RecR from Desulfosudis oleivorans is a bacterial protein involved in recombinational DNA repair. The binder is a nanobody of 120 residues, numbered sequentially along the chain rather than by an antibody scheme.

Target sequence: MLPYPPSIRNAISHLSRLPGIGQKTAERLAMHLLHVPDRAVHELARSLVDLKKNTRMCSVCFTLSDTPVCAICGDPDRNASLLCVVEGPTEVMAIEKTAAFKGVYHVLHGVLSPMDGIGPDDIRIRELVDRVKKGIVKEIVLATDTRVEGEATAAYLVEVLKPFPVTVTRIASGMPAGGEVRYSDPVTLKNAMEKRYAL

Starting nanobody: QVQLQESGGGLVQAGGSLRLSCAASGSIVRRFDMGWYRQAPGKQRELVAHSSVDGNTDYADSVKGRFTISRDNAKNTVYLQMNSLKPEDTAVYYCNAEYRLSPFNPKQYWGQGTQVTVSS

A model of the two together, with the target as the first chain:
């Protein structure tokens, strides 16, 4: 079988190194790129270079940003006294899609995990504490995942935030919207029953 | 704590084979990018083989077709099968684990290394 020309093989090789992209998918992408206008390929290539060159962490909340301070932290319509702590930048985007949160964020860039050797100094906890010391924040919502590591991180943060005059809240867990009792996993049902409330 | 322990190195004749093992503590083989590096005397440490958590593999040109990296998540162990060994493969081989907590917060661990010597 005749091999692809070197330039095509090289493109396939690099594309196939991306997560979720195998050899056949990389071939389809490379052949598609040969078909599209040259300008579209140049714009794609430039965008990938700019991604690596320009993407940084916001100096305030540590989310992904092209600017020293991200658009959320720089938005005067945001409630700077309400701070949501998340594990990573993708959680910022997930919460923003709800359009329900009007505060600001703090991104830890990880969770505590003793089994993986991830301690408090490996994630942005010190920066969170420094930020709270400034006295602007009045409520901190802990929005780490409700899995073991996320709960451990939340528990640790409660302890380190204890000396400060802030209200610390935890993102609610319970029955998901549209969920059915008989099909829910036991941990979800246990949490929902324990967190029942009066009407 | 995360610990990596290499084994399986030794002396082998040119054309022979060795299988290196990297036993990891915790559950890190399932969740980390794993790699094998080598360092010959007087040279810089170089990547030999890499296995991403997503299942992609990559090899240095000098070892393609001769070396194979693999994972056993159940045993929390990574292997390097080295076939058709050459004297220039002589080096200390290091296991590497990298966990990307986020795009800007990588965490790496290294083993202590195992010596591979290939005689003529």
């Amino acid at each position: 079988m005749l091999p692809y020309p070197p330039s095509i093989r090289n493109a396939i090789s690099h594309l196939s190194r991306l997560p979720g992209i195998g050899q056949k998918t990389a071939e389809r992408l490379a052949m598609h790129l040969l078909h599209v206008p040259d300008r579209a390929v140049h714009e794609l290539a430039r965008s990938l270079v700019d991604l690596k060159k320009n993407t940084r962490m916001c100096s305030v909340c540590f989310t992904l940003s092209d600017t020293p301070v991200c658009a959320i932290c720089g938005d005067p319509d945001r409630n700077a006294s309400l701070l949501c702590v998340v594990e990573g930048p993708t959680e910022v985007m997930a919460i923003e899609k709800t359009a329900a949160f009007k505060g600001v964020y703090h991104v830890l860039h990880g969770v505590l995990s003793p089994m993986d050797g991830i301690g408090p100094d490996d994630i942005r906890i010190r920066e969170l504490v420094d930020r709270v010391k400034k006295g602007i924040v009045k409520e901190i919502v802990l929005a780490t995942d409700t899995r073991v590591e996320g709960e451990a991180t939340a528990a640790y943060l409660v302890e380190v935030l204890k000396p400060f005059p802030v209200t610390v809240t935890r993102i609610a867990s319970g029955m998901p919207a549209g969920g059915e009792v008989r099909y829910s996993d036991p941990v979800t049902l246990k949490n929902a029953m324990e967190k029942r409330y009066a009407l | 704590q995360v610990q990596l322990q290499e084994s399986g190195g030794g002396l082998v004749q040119a054309g022979g084979s060795l299988r290196l093992s990297c036993a990891a503590s915790g559950s890190i083989v399932r969740r980390f990018d794993m790699g094998w590096y080598r360092q010959a005397p007087g040279k810089q440490r170089e990547l030999v083989a890499h296995s991403s958590v997503d299942g992609n593999t990559d090899y240095a040109d000098s070892v393609k077709g001769r070396f194979t990296i693999s994972r056993d998540n159940a045993k929390n162990t990574v292997y390097l099968q080295m076939n058709s060994l050459k004297p220039e493969d002589t080096a200390v081989y290091y296991c590497n684990a990298e966990y990307r907590l986020s795009p800007f917060n990588p965490k790496q661990y290294w083993g202590q290394g195992t010596q591979v010597t290939v005689s003529s």

The site on the target centres on a stretch of loops and short helical segments from His109 to Ile123, which includes the acidic Asp116 and Asp122 and the hydrophobic Ile118. It extends to a patch formed by Thr55, Arg56, Met57 and Leu64, and to Arg17 in a helix. Every structure and binding outcome here is a computational prediction, not a measurement.

Each design makes one replacement in the parent sequence, the best found up to that point.

## Design 1: Y99R

Is Y99R, in CDR3, likely to strengthen binding? Yes, it is predicted to. Tyr99 rests against the target's Ile118, whereas Arg99 forms a salt bridge with its Asp116. The charge pairing appears to outweigh the lost contact, even though binder Asn56 and Lys107 also stop lying against target Arg17 and Ile118, respectively. Y99R joins the parent sequence.

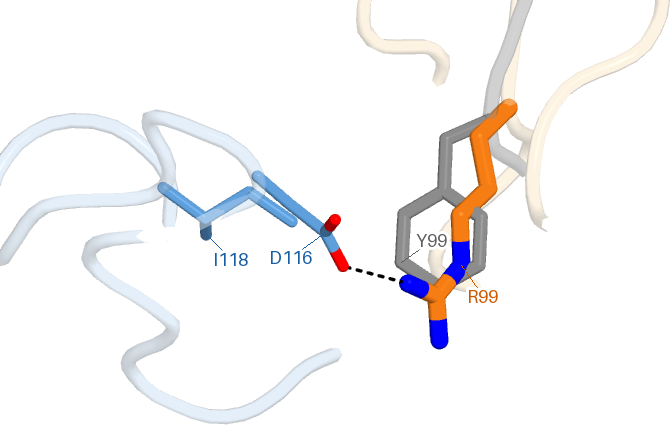
Y99R beside target Asp116 and Ile118, with the old side chain gray, the new one orange and target residues blue. Throughout, dashed lines are the polar contacts of just the one model drawn; a bond that most other predictions lack is treated as absent in the text.

## Design 2: R99G

What consequence does R99G have for binding? It is predicted to become weaker. Glycine cannot bridge to the target's Asp116, and binder Phe32 and Tyr109 lose their contacts too. New backbone hydrogen bonds from binder Val2 and Gly26 apparently do not compensate, so Arg99 stays.

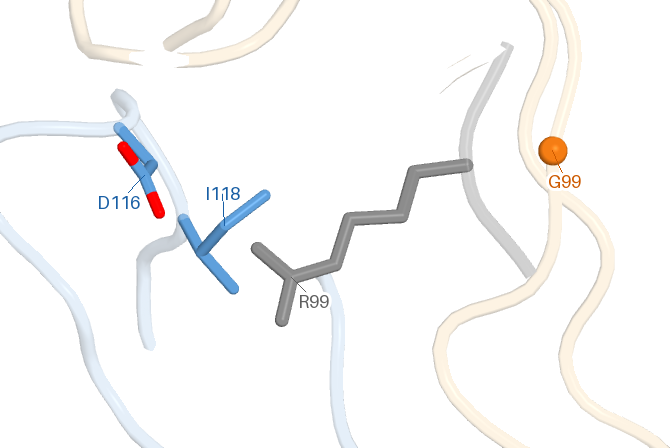
R99G with target Asp116 and Ile118.

## Design 3: L101F

With L101F in CDR3, does the binder become less sticky? Yes, less sticky in the prediction. Leu101 touches the target's Ile118, while phenylalanine reaches His109, Gly110 and Val111 as well. The added contacts do not explain the decline, though a rigid ring may fit this space less comfortably. Leucine is kept.

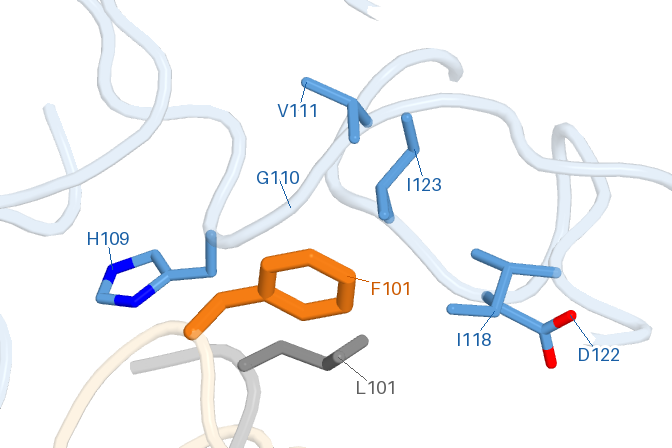
L101F with target His109, Gly110, Val111 and Ile118.

## Design 4: F32Y

Is F32Y, in CDR1, likely to strengthen binding? No, it probably weakens it. Phe32 lies against the target's Asp116. Tyrosine instead hydrogen-bonds to that residue's backbone, and binder Tyr109 loses its own bond there. The hydroxyl seems to trade one bond for another at the cost of the ring contact.

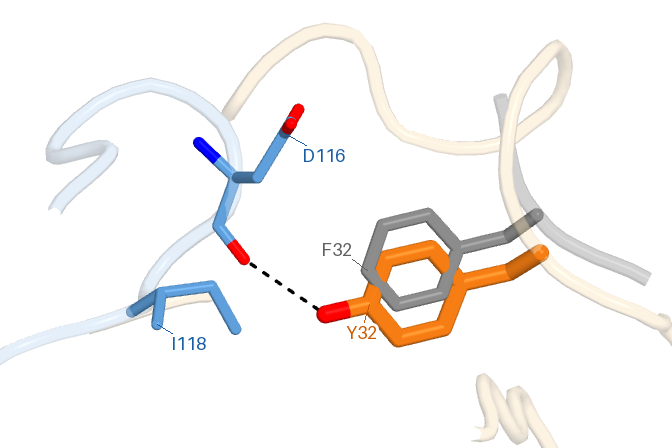
F32Y with target Asp116 and Ile118.

## Design 5: Y109K

What does Y109K, in CDR3, do to binding? The modelled binding weakens. The binder's Tyr109 hydrogen-bonds to the backbone of target Asp116 and Gly117, while lysine finds no lasting partner. A flexible, charged chain is probably a poor substitute for a hydroxyl held in place by a ring.

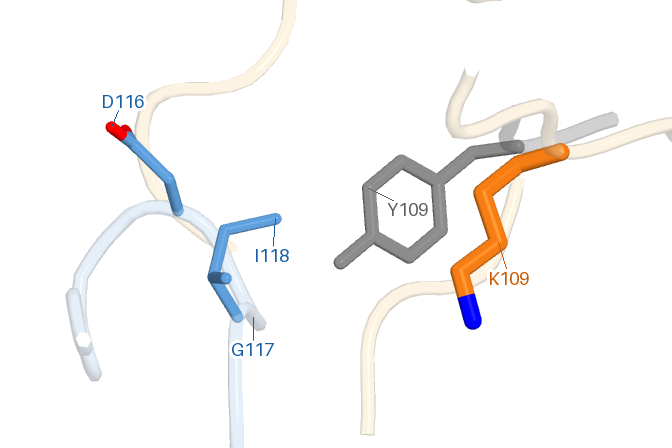
Y109K with target Asp116, Gly117 and Ile118.

## Design 6: R31Q

Does R31Q, in CDR1, make the binder less sticky? Yes, it is predicted to be much less sticky. In the parent sequence, Arg31 lies against the target's Asp116 and forms salt bridges with both Asp116 and Glu149. Glutamine keeps none of this, and binder Phe32 also leaves Asp116. Polarity without charge appears insufficient between these acids.

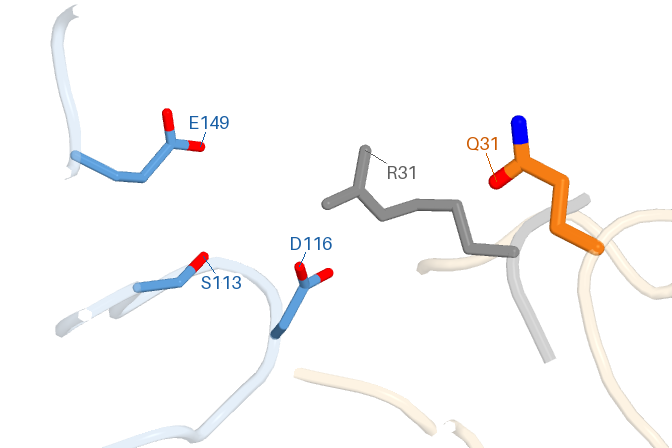
R31Q with target Ser113, Asp116 and Glu149.

## Design 7: S102V

Is S102V, in CDR3, likely to strengthen binding? No, it probably weakens it greatly. Ser102 sits against the target's His109 and hydrogen-bonds to it. With valine, the complex cannot be modelled reliably, so new contacts are unknown. Losing the hydroxyl or adding a branched side chain could be responsible.

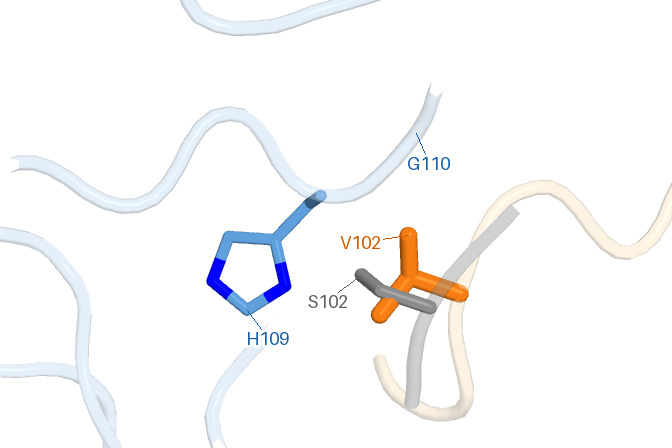
S102V with target His109 and Gly110.

## Design 8: L101G

How does L101G affect binding? It is predicted to become far weaker, and no dependable binding arrangement emerges. Glycine removes the side chain that meets the target's Ile118 and may also loosen CDR3. Taken with L101F, this suggests that the position needs hydrophobic bulk of about leucine's size.

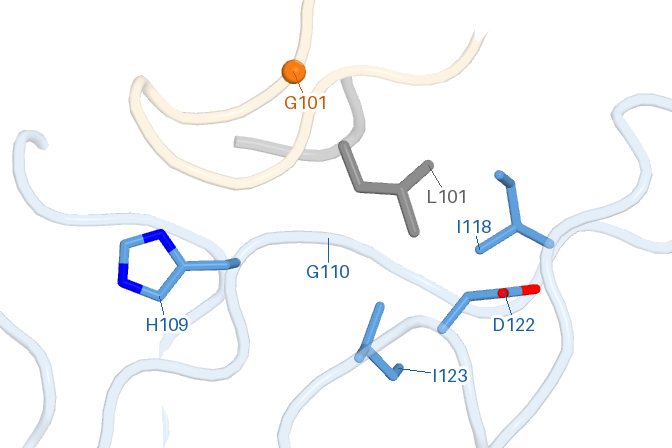
L101G with target His109, Gly110 and Ile118.

## Design 9: R31M

With R31M, does the binder lose stickiness? Yes, a great deal in the prediction, which no longer places the nanobody with any certainty. Methionine is long like arginine but cannot form salt bridges with the target's Asp116 and Glu149. As with glutamine, the missing charge is the likely cause.

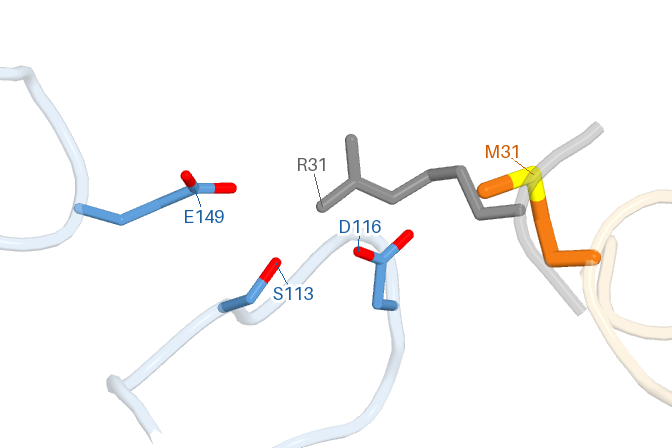
R31M with target Ser113, Asp116 and Glu149.

## Design 10: P103V

Is P103V, in CDR3, likely to strengthen binding? Yes, the prediction improves. Pro103 has no stable contact with the target. Valine nestles against target Leu64 and Pro89, and its backbone hydrogen-bonds to His109, while binder Lys107 regains its contact with Ile118. Both the hydrophobic side chain and the backbone NH, which proline lacks, may help. The parent sequence now carries Y99R and P103V.

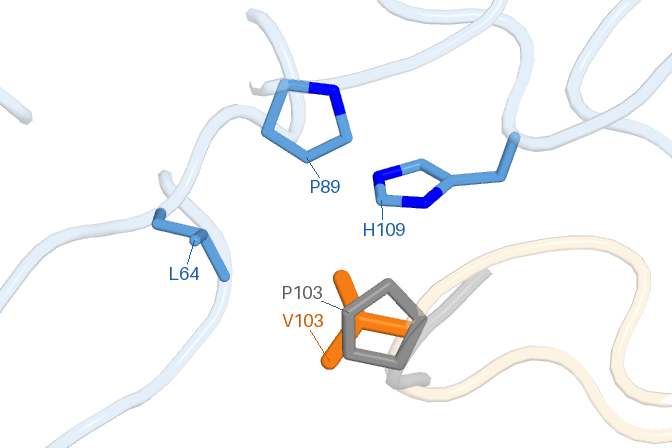
P103V with target Leu64, Pro89 and His109.

## Design 11: I28E

What consequence does I28E, in CDR1, have? Binding is expected to weaken. Ile28 only grazes the target's Met115 and Asp116, and glutamate holds no contact. Binder Phe32, Lys107 and Tyr109 each lose an interaction as well. A negative charge near Asp116 may be repelled and unsettle the interface.

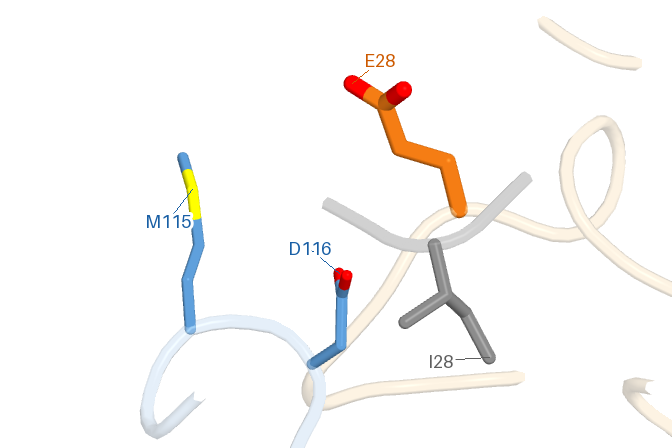
I28E with target Met115 and Asp116.

## Design 12: D58E

Does D58E, in CDR2, leave the binder less sticky? No, it is predicted to be about equally sticky. Asp58 forms a salt bridge with the target's Arg17, which the longer glutamate does not maintain. That bridge seems to contribute little. The parent sequence is unchanged.

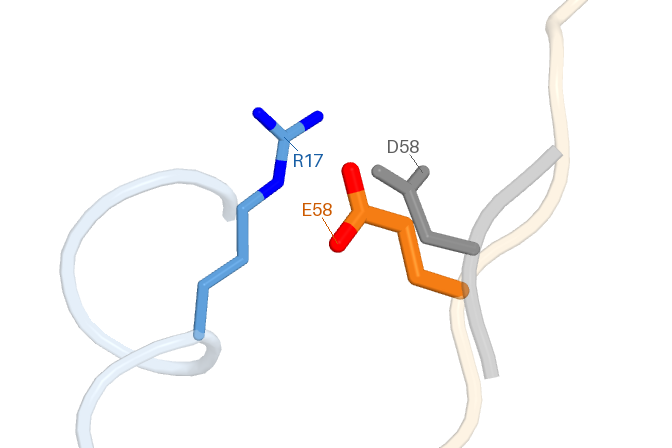
D58E with target Arg17.

## Design 13: Y109R

Is Y109R likely to strengthen binding? No, it probably weakens it sharply. Arginine gains a salt bridge with the target's Asp122 but gives up tyrosine's backbone bonds to Asp116 and Gly117, and binder Phe32 loses its contact. Together with Y109K, this suggests that positive charge cannot replace those bonds.

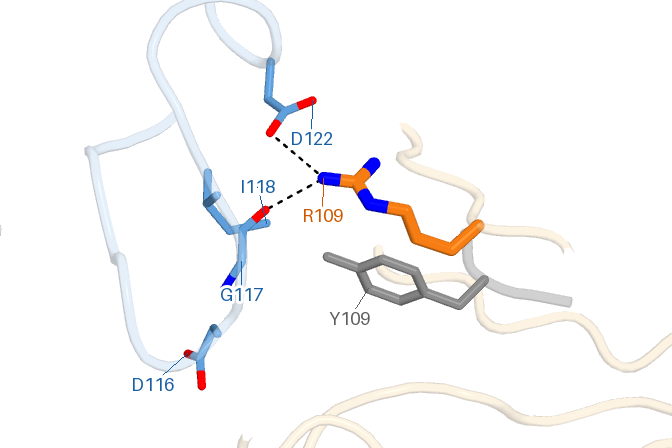
Y109R with target Asp116, Gly117, Ile118 and Asp122.

## Design 14: F32I

What does F32I mean for binding? It is computed to be weaker. Isoleucine loses the ring's contact with the target's Asp116. Binder Arg31 also loses its salt bridge there, and Val103 parts from target Leu64 and His109. New contacts from binder Gln1 and Asn56 suggest that the nanobody shifts without the ring's support.

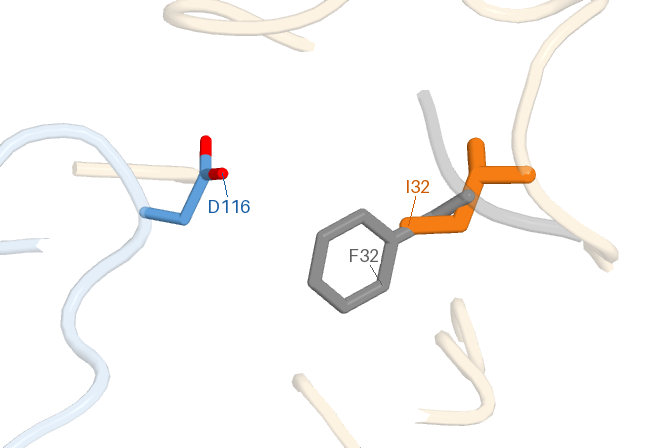
F32I with target Asp116.

## Design 15: D58Y

With D58Y, is the binder less sticky? No, its predicted stickiness is about the same. Tyrosine drops the salt bridge to the target's Arg17 and makes no lasting contact in its place. As with D58E, the bridge looks dispensable, but nothing is gained and Asp58 stays.

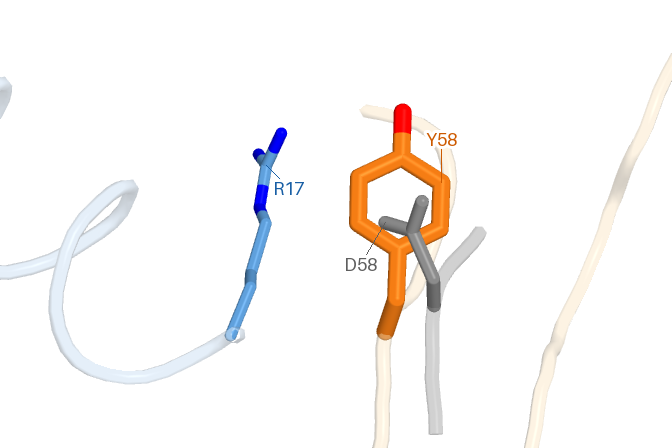
D58Y with target Arg17.

## Design 16: G26S

Is G26S, in CDR1, likely to strengthen binding? No, it is probably neutral. Gly26 has no persistent target contact, while serine hydrogen-bonds to the backbone of the target's Met115. A bond at the rim may be worth little more than one to water. Glycine is retained.

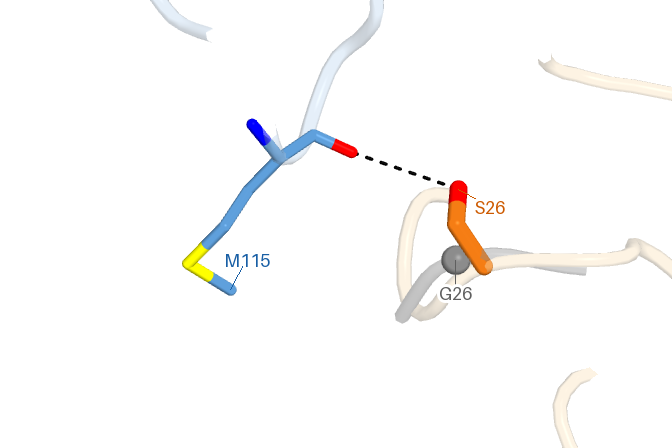
G26S with target Met115.

## Design 17: F32W

What effect does F32W have on binding? Essentially none is predicted. Tryptophan lies against the target's Asp116 as phenylalanine does, and binder Val2 now touches that residue too. Unlike tyrosine and isoleucine, it preserves the ring contact, which may be what matters here. Phe32 remains.

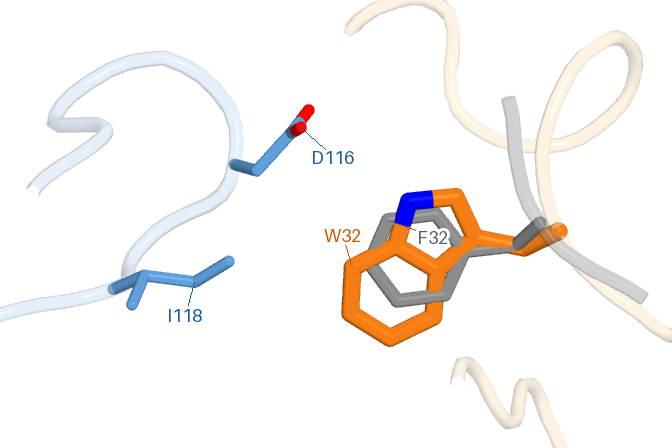
F32W with target Asp116 and Ile118.

## Design 18: G26M

Does G26M make the binder less sticky? No, it is about equally sticky in the model. Methionine adds a hydrophobic contact with the target's Met115 that glycine lacks. As with serine, touching this edge of the site seems to bring little, and the replacement is not kept.

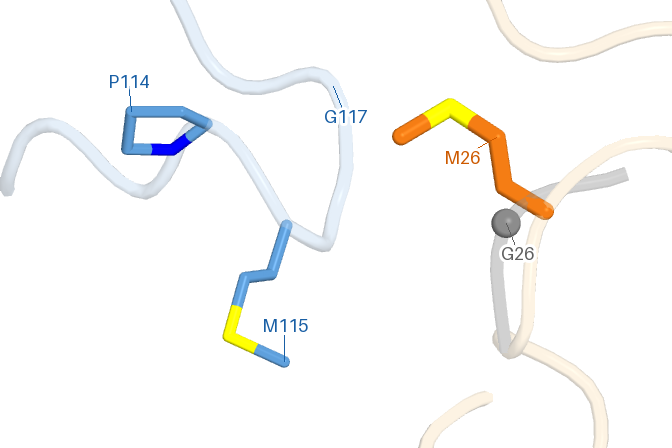
G26M with target Pro114, Met115 and Gly117.

## The resulting nanobody

The best sequence is design 10, which carries Y99R and P103V. It is predicted to bind far better than the starting nanobody, with moderate confidence in the modelled interface.

Final nanobody: QVQLQESGGGLVQAGGSLRLSCAASGSIVRRFDMGWYRQAPGKQRELVAHSSVDGNTDYADSVKGRFTISRDNAKNTVYLQMNSLKPEDTAVYYCNAERRLSVFNPKQYWGQGTQVTVSS

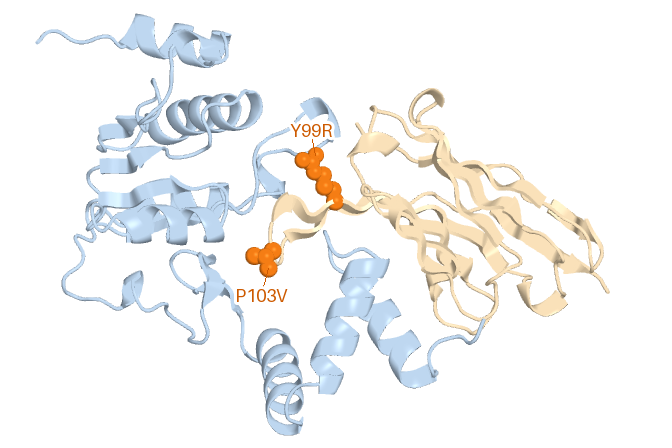
The whole final complex, with the target pale blue, the binder pale orange and the side chains that differ from the start as orange spheres.

## What this target wants

The predictions favor positive charge placed around the target's Asp116, supplied by binder Arg99 and by Arg31, which also reaches Glu149. They favor phenylalanine or tryptophan at binder position 32, lying against Asp116, and tyrosine at 109, bonding to the backbone of target Asp116 and Gly117.

Along CDR3, they favor leucine at 101 against target Ile118, the small, polar serine at 102 against His109, and valine at 103 against Leu64 and Pro89. Binder Phe104 covers the patch around target Met57, Asn105 hydrogen-bonds to the backbone of His109 and Asp122, and Lys107 pairs with Asp122. These three are never replaced, so their importance is untested.

In the binder, the predictions argue against neutral residues at 31, glutamate at 28, tyrosine or isoleucine at 32, glycine at 99 or 101, phenylalanine at 101, valine at 102, and lysine or arginine at 109. Positions 26 and 58 tolerate the replacements tried but gain nothing from them. An added contact does not by itself improve predicted binding, especially when it displaces one around the target's Asp116.